# A nanobody against a KTSC domain

A lone tryptophan sits in a helix of the target, a KTSC domain-containing protein from Sphingomonadales, of which the sequence here may be one domain. Every structure and effect described below is computed, not measured.

Target sequence: MPQAGLTMLGENFVSSAIASGRYHLASCRMSLMFTSGRSFDFCHVPLRIWEGLCAAPSKGRYYNQFIRDKFNCR

Starting nanobody (VHH): DVQLVESGGGLVNPGGSLRLSCAASGRTVSDLTTGWFRQAPGKEREFVVAISSRGSTADAVSLEGRFTISRDNAKNTVYLQINSLRPEDTAVYYCASGDRKRIILEVNEETMDYWGQGTLVTVSS

In silico complex, binder last:
Amino acid sequence: MPQAGLTMLGENFVSSAIASGRYHLASCRMSLMFTSGRSFDFCHVPLRIWEGLCAAPSKGRYYNQFIRDKFNCR
Amino acid sequence: DVQLVESGGGLVNPGGSLRLSCAASGRTVSDLTTGWFRQAPGKEREFVVAISSRGSTADAVSLEGRFTISRDNAKNTVYLQINSLRPEDTAVYYCASGDRKRIILEVNEETMDYWGQGTLVTVSS
């Protein structure tokens, strides 16, 4: 049964910058694959940030404004 | 009324890959939430992965991302790509669908309205 702790969310984006993403609901971890082929991990990402990325008209602008340098796991 | 027919099951070697198909009729798959479930011998049927009408996905964390769902609207078909197959993946795999308003986190056996008859995947040991 899908439950928050047992579920990964995924999205394939139509974007010149970000190709896809995955989000683990319970741990608030996010992984983004960029169109360059590189993947980056993000930590402590609120669900609203993931939802905003999925809804954004420009995934690249959204990333630069709300995600870049804000949710580093390091 | 929606009919779902799974295909693509068979015997595969460990470490291999397999793609299952779920051909739908009666309604367009882009208007449905569709998921894959599996039932191994002696076990309860479990959720594997789902895709919403708008294309968002959910998958079980325990499956380590080895199971990917996709959709081909032109063929009215939903696919399950299984990679890095293990003997414990041996199961009957079922396709199931619910109404477009069924959000991805509500996908479970009790919320799905239409079920296929299943296709057997056997991973040799």

Residues are numbered sequentially along each chain, not by an antibody scheme. Substitutions are always in the binder, and each variant is built on the current lead, the best design so far.

## The binder's CDR2 and CDR3 loops

A58I, in CDR2, gives a weaker predicted binder than the starting design. Neither can be placed on the target with confidence, so contacts offer no explanation.

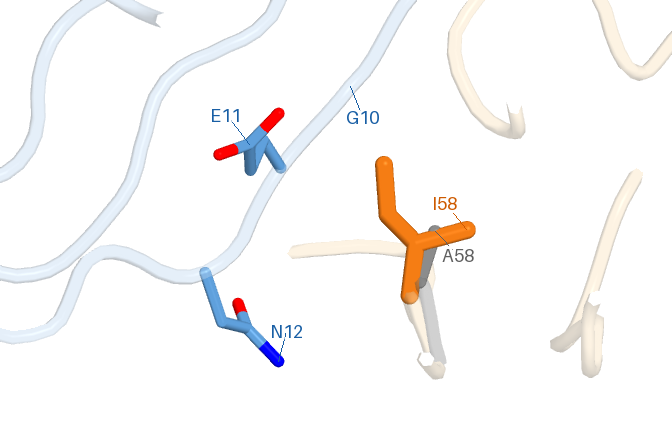
A58I near target G10, E11 and N12, with the old binder laid onto the new pose, the old side chain gray, the new one orange and target residues blue. In every panel, a dashed line is a polar contact in that particular model; the discussion ignores those that don't recur across predictions.

With N108T, in CDR3, the binder likely ranks alongside the starting design. Its placement remains uncertain, and the substitution is set aside.

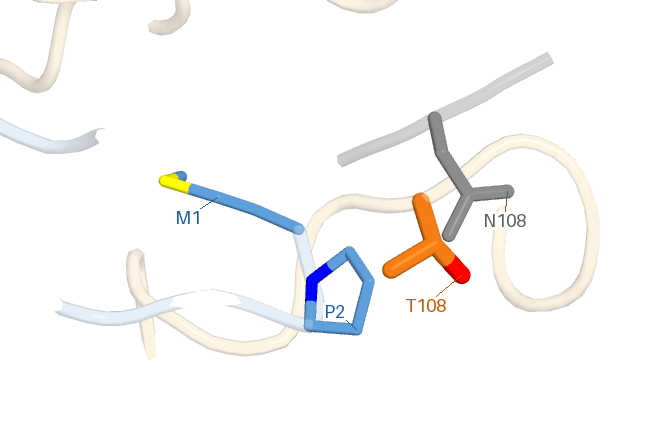
N108T with target M1 and P2.

## The target strand from M8 to E11

T57Y, in CDR2, has the predicted advantage over the starting design. A defined pose emerges, in which Y57 forms a backbone-to-backbone hydrogen bond with target G10 and lies against G10, E11 and R22. Glycine has no side chain, so a flat ring can plausibly settle close to the strand here. This variant becomes the current lead.

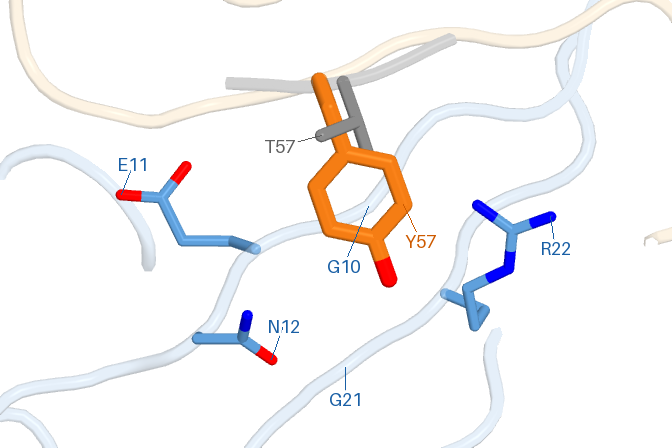
T57Y with target G10, E11, N12, G21 and R22.

With Y57F+D59Y+L105I, the binder is predicted to match the current lead. F57 keeps the tyrosine's contacts, suggesting that the hydroxyl is dispensable. Y59 trades a salt bridge with target R22 for packing on M8. In CDR3, I105 loses the leucine's contact with target L9, while neighboring I104 gains L9, L25 and L47. Gains and losses may cancel, and the lead is unchanged.

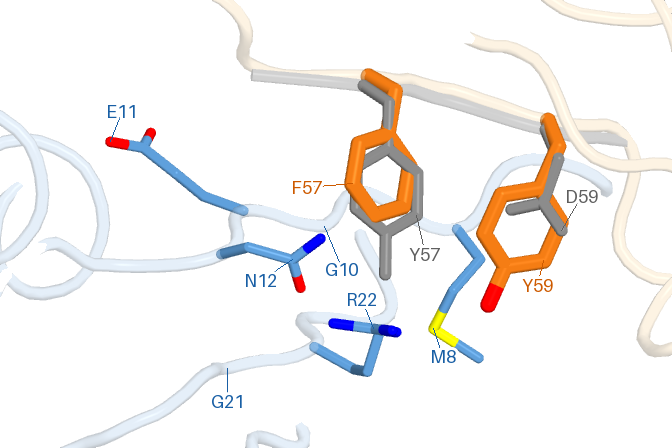
Y57F and D59Y with target M8, G10, E11 and R22.

S56R+Y57N+L105S makes modelled binding drop sharply. The pose becomes uncertain, taking with it the hydrogen bond from S56 to target E11 and the packing of Y57 and L105. Losing the ring is a plausible cause, but the substitutions cannot be separated.

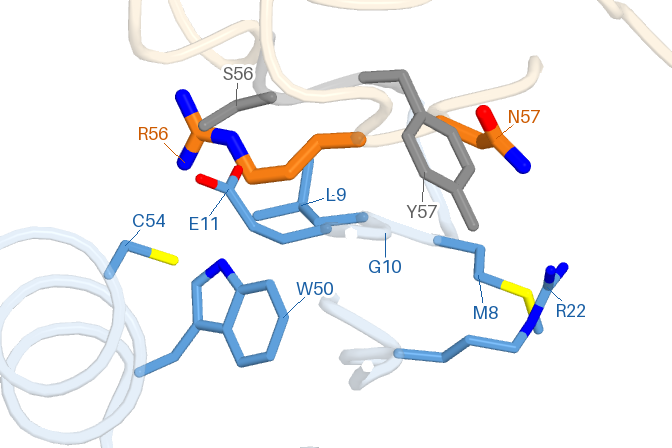
Y57N and S56R with target M8 to E11, R22, W50 and C54.

D59L, in CDR2, is predicted to bind more tightly than the current lead. The backbone hydrogen bond to target M8 survives, and leucine exchanges the aspartate's salt bridge with R22 for packing on M8. Binder Y57 and framework residue E64 also close on M8, and E64 takes over the pairing with R22. The likely benefit is nonpolar cover for the methionine without leaving the arginine unpartnered. D59L is carried forward.

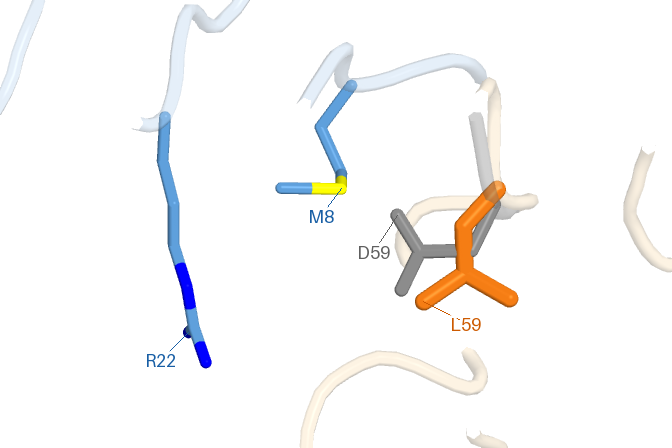
D59L with target M8 and R22.

## The target's E11, W50 and surroundings

S56Y, in CDR2, yields a much weaker predicted binder than the current lead. The serine's hydrogen bond to target E11 gives way to packing against that residue, and binder Y57 loses touch with M8. In this setting, the ring seems to cost a polar contact and disturb its neighbor for little return.

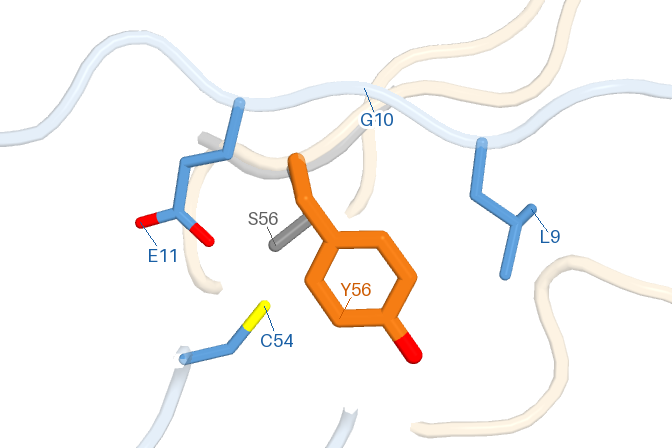
S56Y with target L9, G10, E11 and C54.

With S56Q+A58S+L59G+I104F, the binder likely ranks below the current lead. Q56 only grazes the target and loses the hydrogen bond to E11, while position 58 stays peripheral. G59 keeps its backbone bond but has no side chain to cover target M8. F104 gains target L9, L25 and L47, yet binder L105 leaves L9 and L25, and binder F47 leaves P2. The new packing apparently fails to repay these losses.

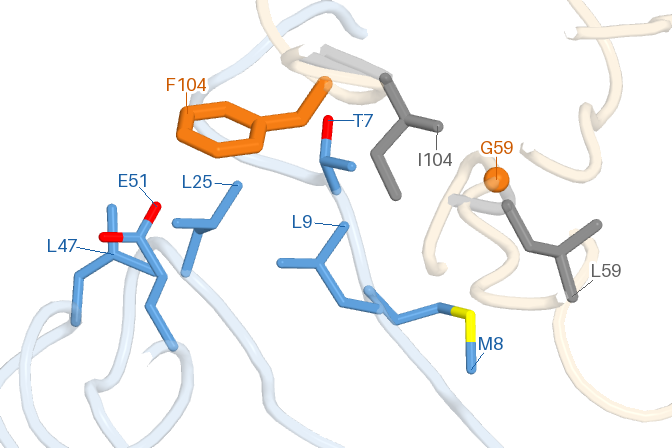
I104F and L59G with target T7, M8, L9, L25, L47 and E51.

E106W, in CDR3, ties with the current lead in predicted binding. The glutamate only brushes target M1, and the tryptophan finds no lasting partner. Binder F47 and L105 lose their packing on target P2, L9 and L25 without an evident penalty. The variant is not kept.

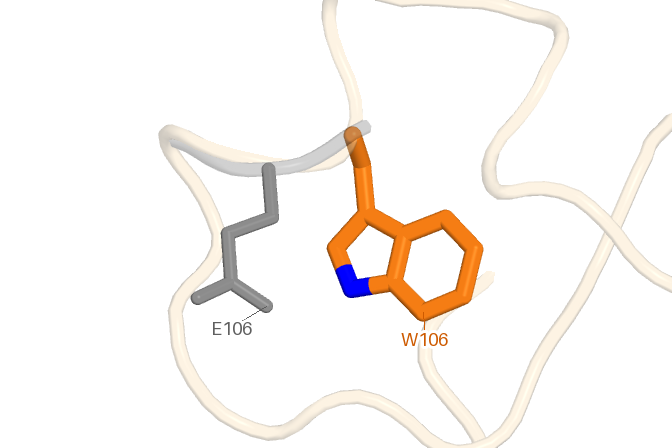
E106W, with the old binder laid onto the new pose and no target residue near enough to draw.

With V29F+T34I+S56Y+E106W, the binder is predicted to outbind the current lead. Y56 gives up the serine's bond to target E11, but now nestles against L9, E11, W50 and C54 and hydrogen-bonds to W50. Binder W106, previously a glancing glutamate, packs on target M1. CDR1 positions 29 and 34 make no persistent contact before or after.

Neither S56Y nor E106W helps alone, so context matters. The CDR1 substitutions may reshape the binder so that the tyrosine can reach the helix, but no variant isolates them. All four are carried forward.

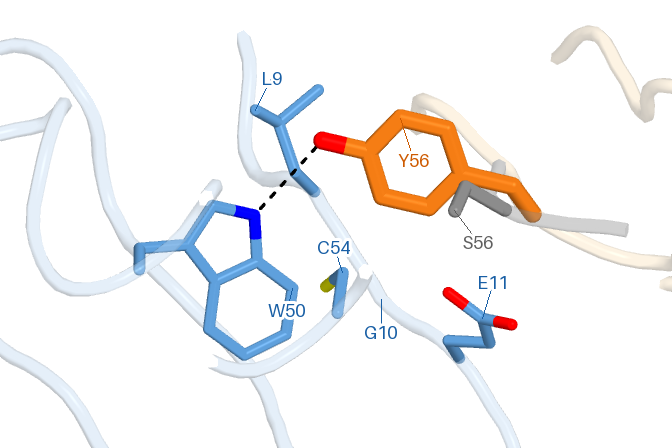
S56Y with target L9, G10, E11, W50 and C54.

Y56S+Y57T+L105P+E110G sends modelled binding steeply down. S56 regains its hydrogen bond to target E11 but abandons W50 and C54. T57 hydrogen-bonds to the G10 backbone without the ring's packing. P105 loses target L9 and L25, binder R54 loses its salt bridge to E11, and CDR3 position 110 stays out of contact. Hydrogen bonds alone seem unable to replace so much packed surface.

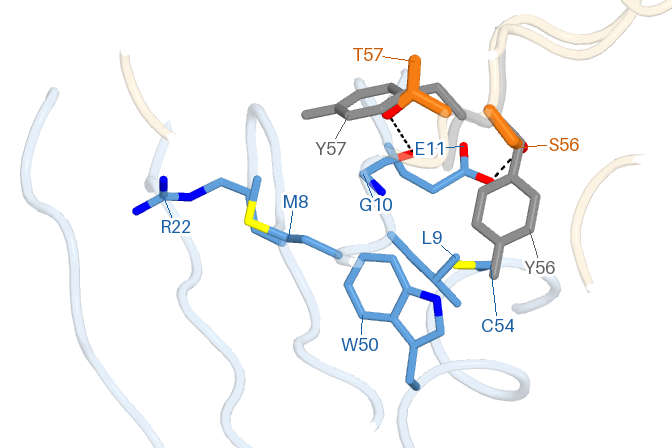
Y56S and Y57T with target M8 to E11, R22, W50 and C54.

## The CDR3 flank and the CDR2 contact face

I104K is probably indistinguishable from the current lead in predicted binding. The isoleucine only skims target L9, and the lysine makes no lasting contact, while binder L105 shifts from L9 to L47. Position 104 seems exposed enough to tolerate a charge. The lead stands.

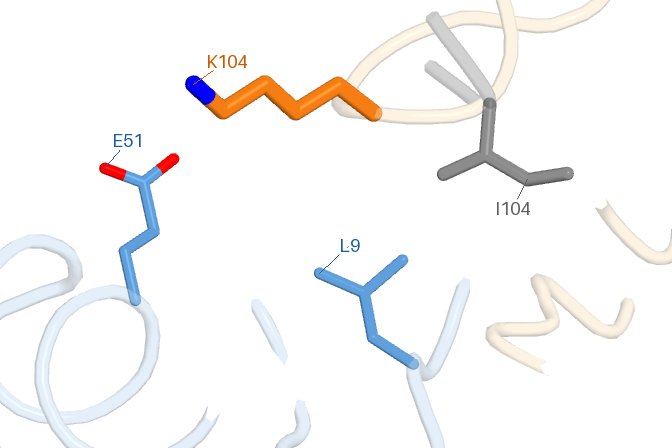
I104K with target L9 and E51.

Y57L makes a far weaker predicted binder than the current lead. The tyrosine's packing on target M8, G10 and E11 gives way to no reliable pose at all. Leucine is hydrophobic but branched, which suggests that this surface needs a flat shape as well as nonpolar bulk.

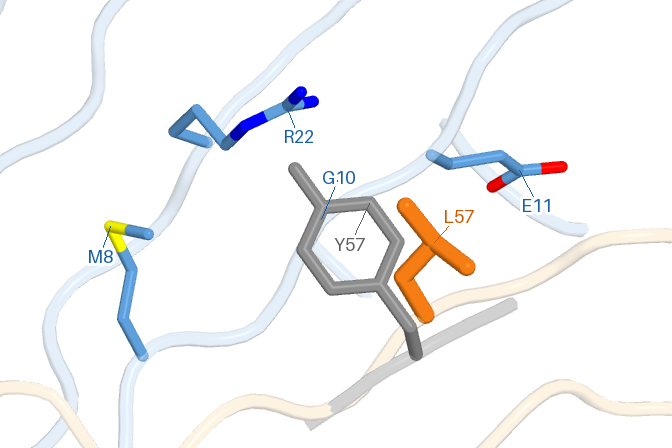
Y57L with target M8, G10, E11 and R22.

With N108T, now in a well-placed binder, the variant likely ranks level with the current lead. A glancing contact with target M1 becomes packing on P2. Contact with this terminal loop apparently adds little, and the substitution is dropped.

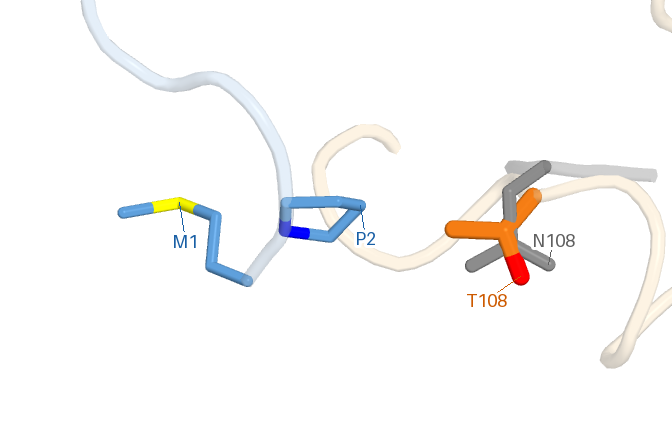
N108T with target M1 and P2.

D99E+I104K+V107Y, all in CDR3, holds the predicted advantage over the current lead. Position 99 stays clear of the target, K104 skims L9 much as isoleucine does, and Y107 loses the valine's faint contact with P2. These contacts do not explain the gain. I104K alone is neutral, and an effect on loop shape is only a possibility. The variant becomes the current lead.

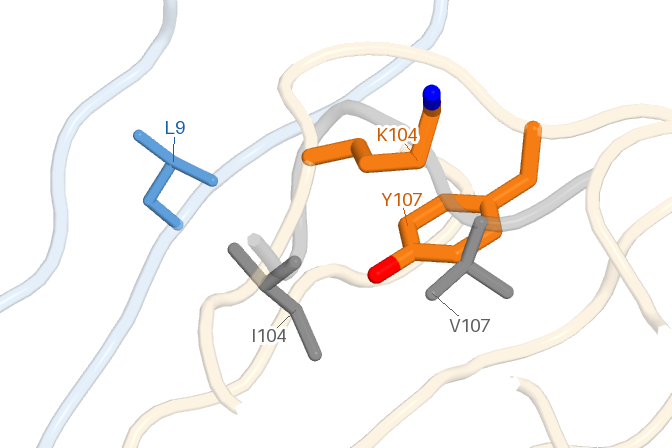
I104K and V107Y with target L9.

With G55A+Y56H+L105N, the binder is predicted to underperform the current lead. Position 55 remains marginal. H56 keeps target E11, W50 and C54, including the hydrogen bond to W50, but the smaller ring misses L9. Polar N105 loses the leucine's packing on target L25 and L47, and binder R54 loses its salt bridge to E11. New contacts, from binder I103 to L9 and from Y107 to Q3 and A4, seem not to compensate.

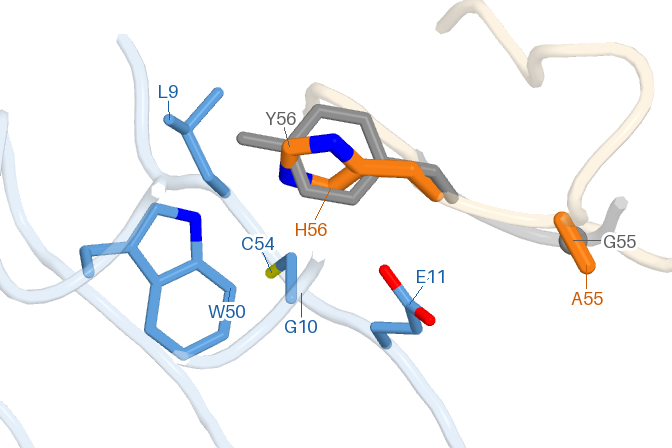
Y56H and G55A with target L9, G10, E11, W50 and C54.

Y57T, restoring the starting residue, causes modelled binding to fall sharply. The ring's contacts with target M8, G10 and E11 are gone, and the pose is no longer dependable. The other accumulated substitutions evidently cannot stand in for this tyrosine.

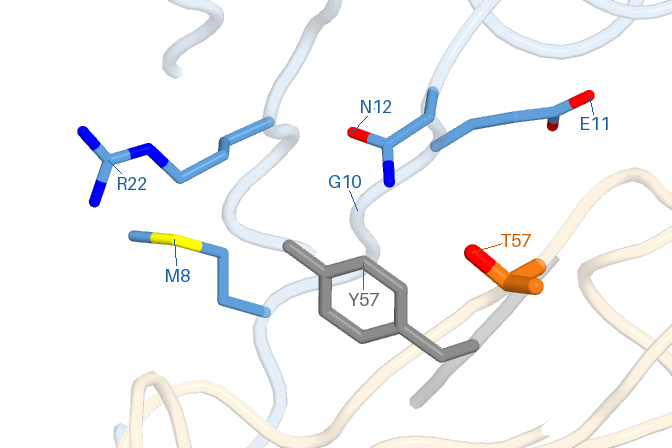
Y57T with target M8, G10, E11, N12 and R22.

Y57I is predicted to bind far more loosely than the current lead. Again, the tyrosine's fit along the target strand is replaced by an uncertain placement. Isoleucine branches close to the backbone and, like leucine and threonine, offers no flat face to lay over G10.

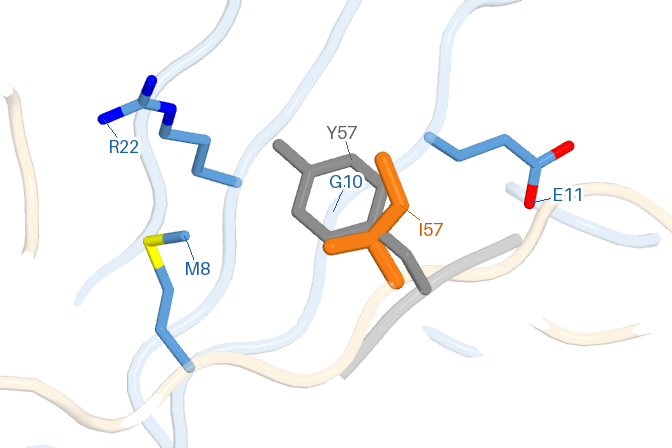
Y57I with target M8, G10, E11 and R22.

## The whole interface

The best design overall carries V29F+T34I+S56Y+T57Y+D59L+D99E+I104K+E106W+V107Y. It has a confidently modelled interface and is predicted to bind far better than the start.

Final sequence: DVQLVESGGGLVNPGGSLRLSCAASGRTFSDLTIGWFRQAPGKEREFVVAISSRGYYALAVSLEGRFTISRDNAKNTVYLQINSLRPEDTAVYYCASGERKRIKLWYNEETMDYWGQGTLVTVSS

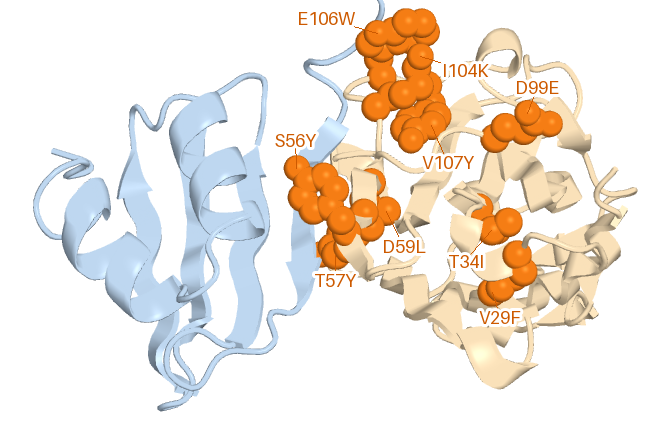
The final complex, with the target pale blue, the binder pale orange and side chains that differ from the start as orange spheres.

The predictions favor a binder that runs along the target's backbone, with binder Y57, L59 and V61 hydrogen-bonding to target G10, M8 and L6. Position 57 needs an aromatic ring: tyrosine serves, and phenylalanine appears tolerated in the one combination tested. Leucine at 59 covers target M8, assisted by framework V61 and E64. Tyrosine at 56 suits the surface formed by target L9, E11, W50 and C54, but is favored only with the accompanying substitutions.

Around this core, the modelled interface pairs binder R54 with target E11, and binder E64 with R22 and H24. Binder L105 supplies nonpolar contact with target L25 and L47, and W106 rests on P2. Positions 104 and 108 appear more permissive.

The predictions argue most clearly against small or branched aliphatic residues at 57. Glycine at 59 and polar residues or proline at 105 also look unfavorable, although that evidence comes only from combined substitutions.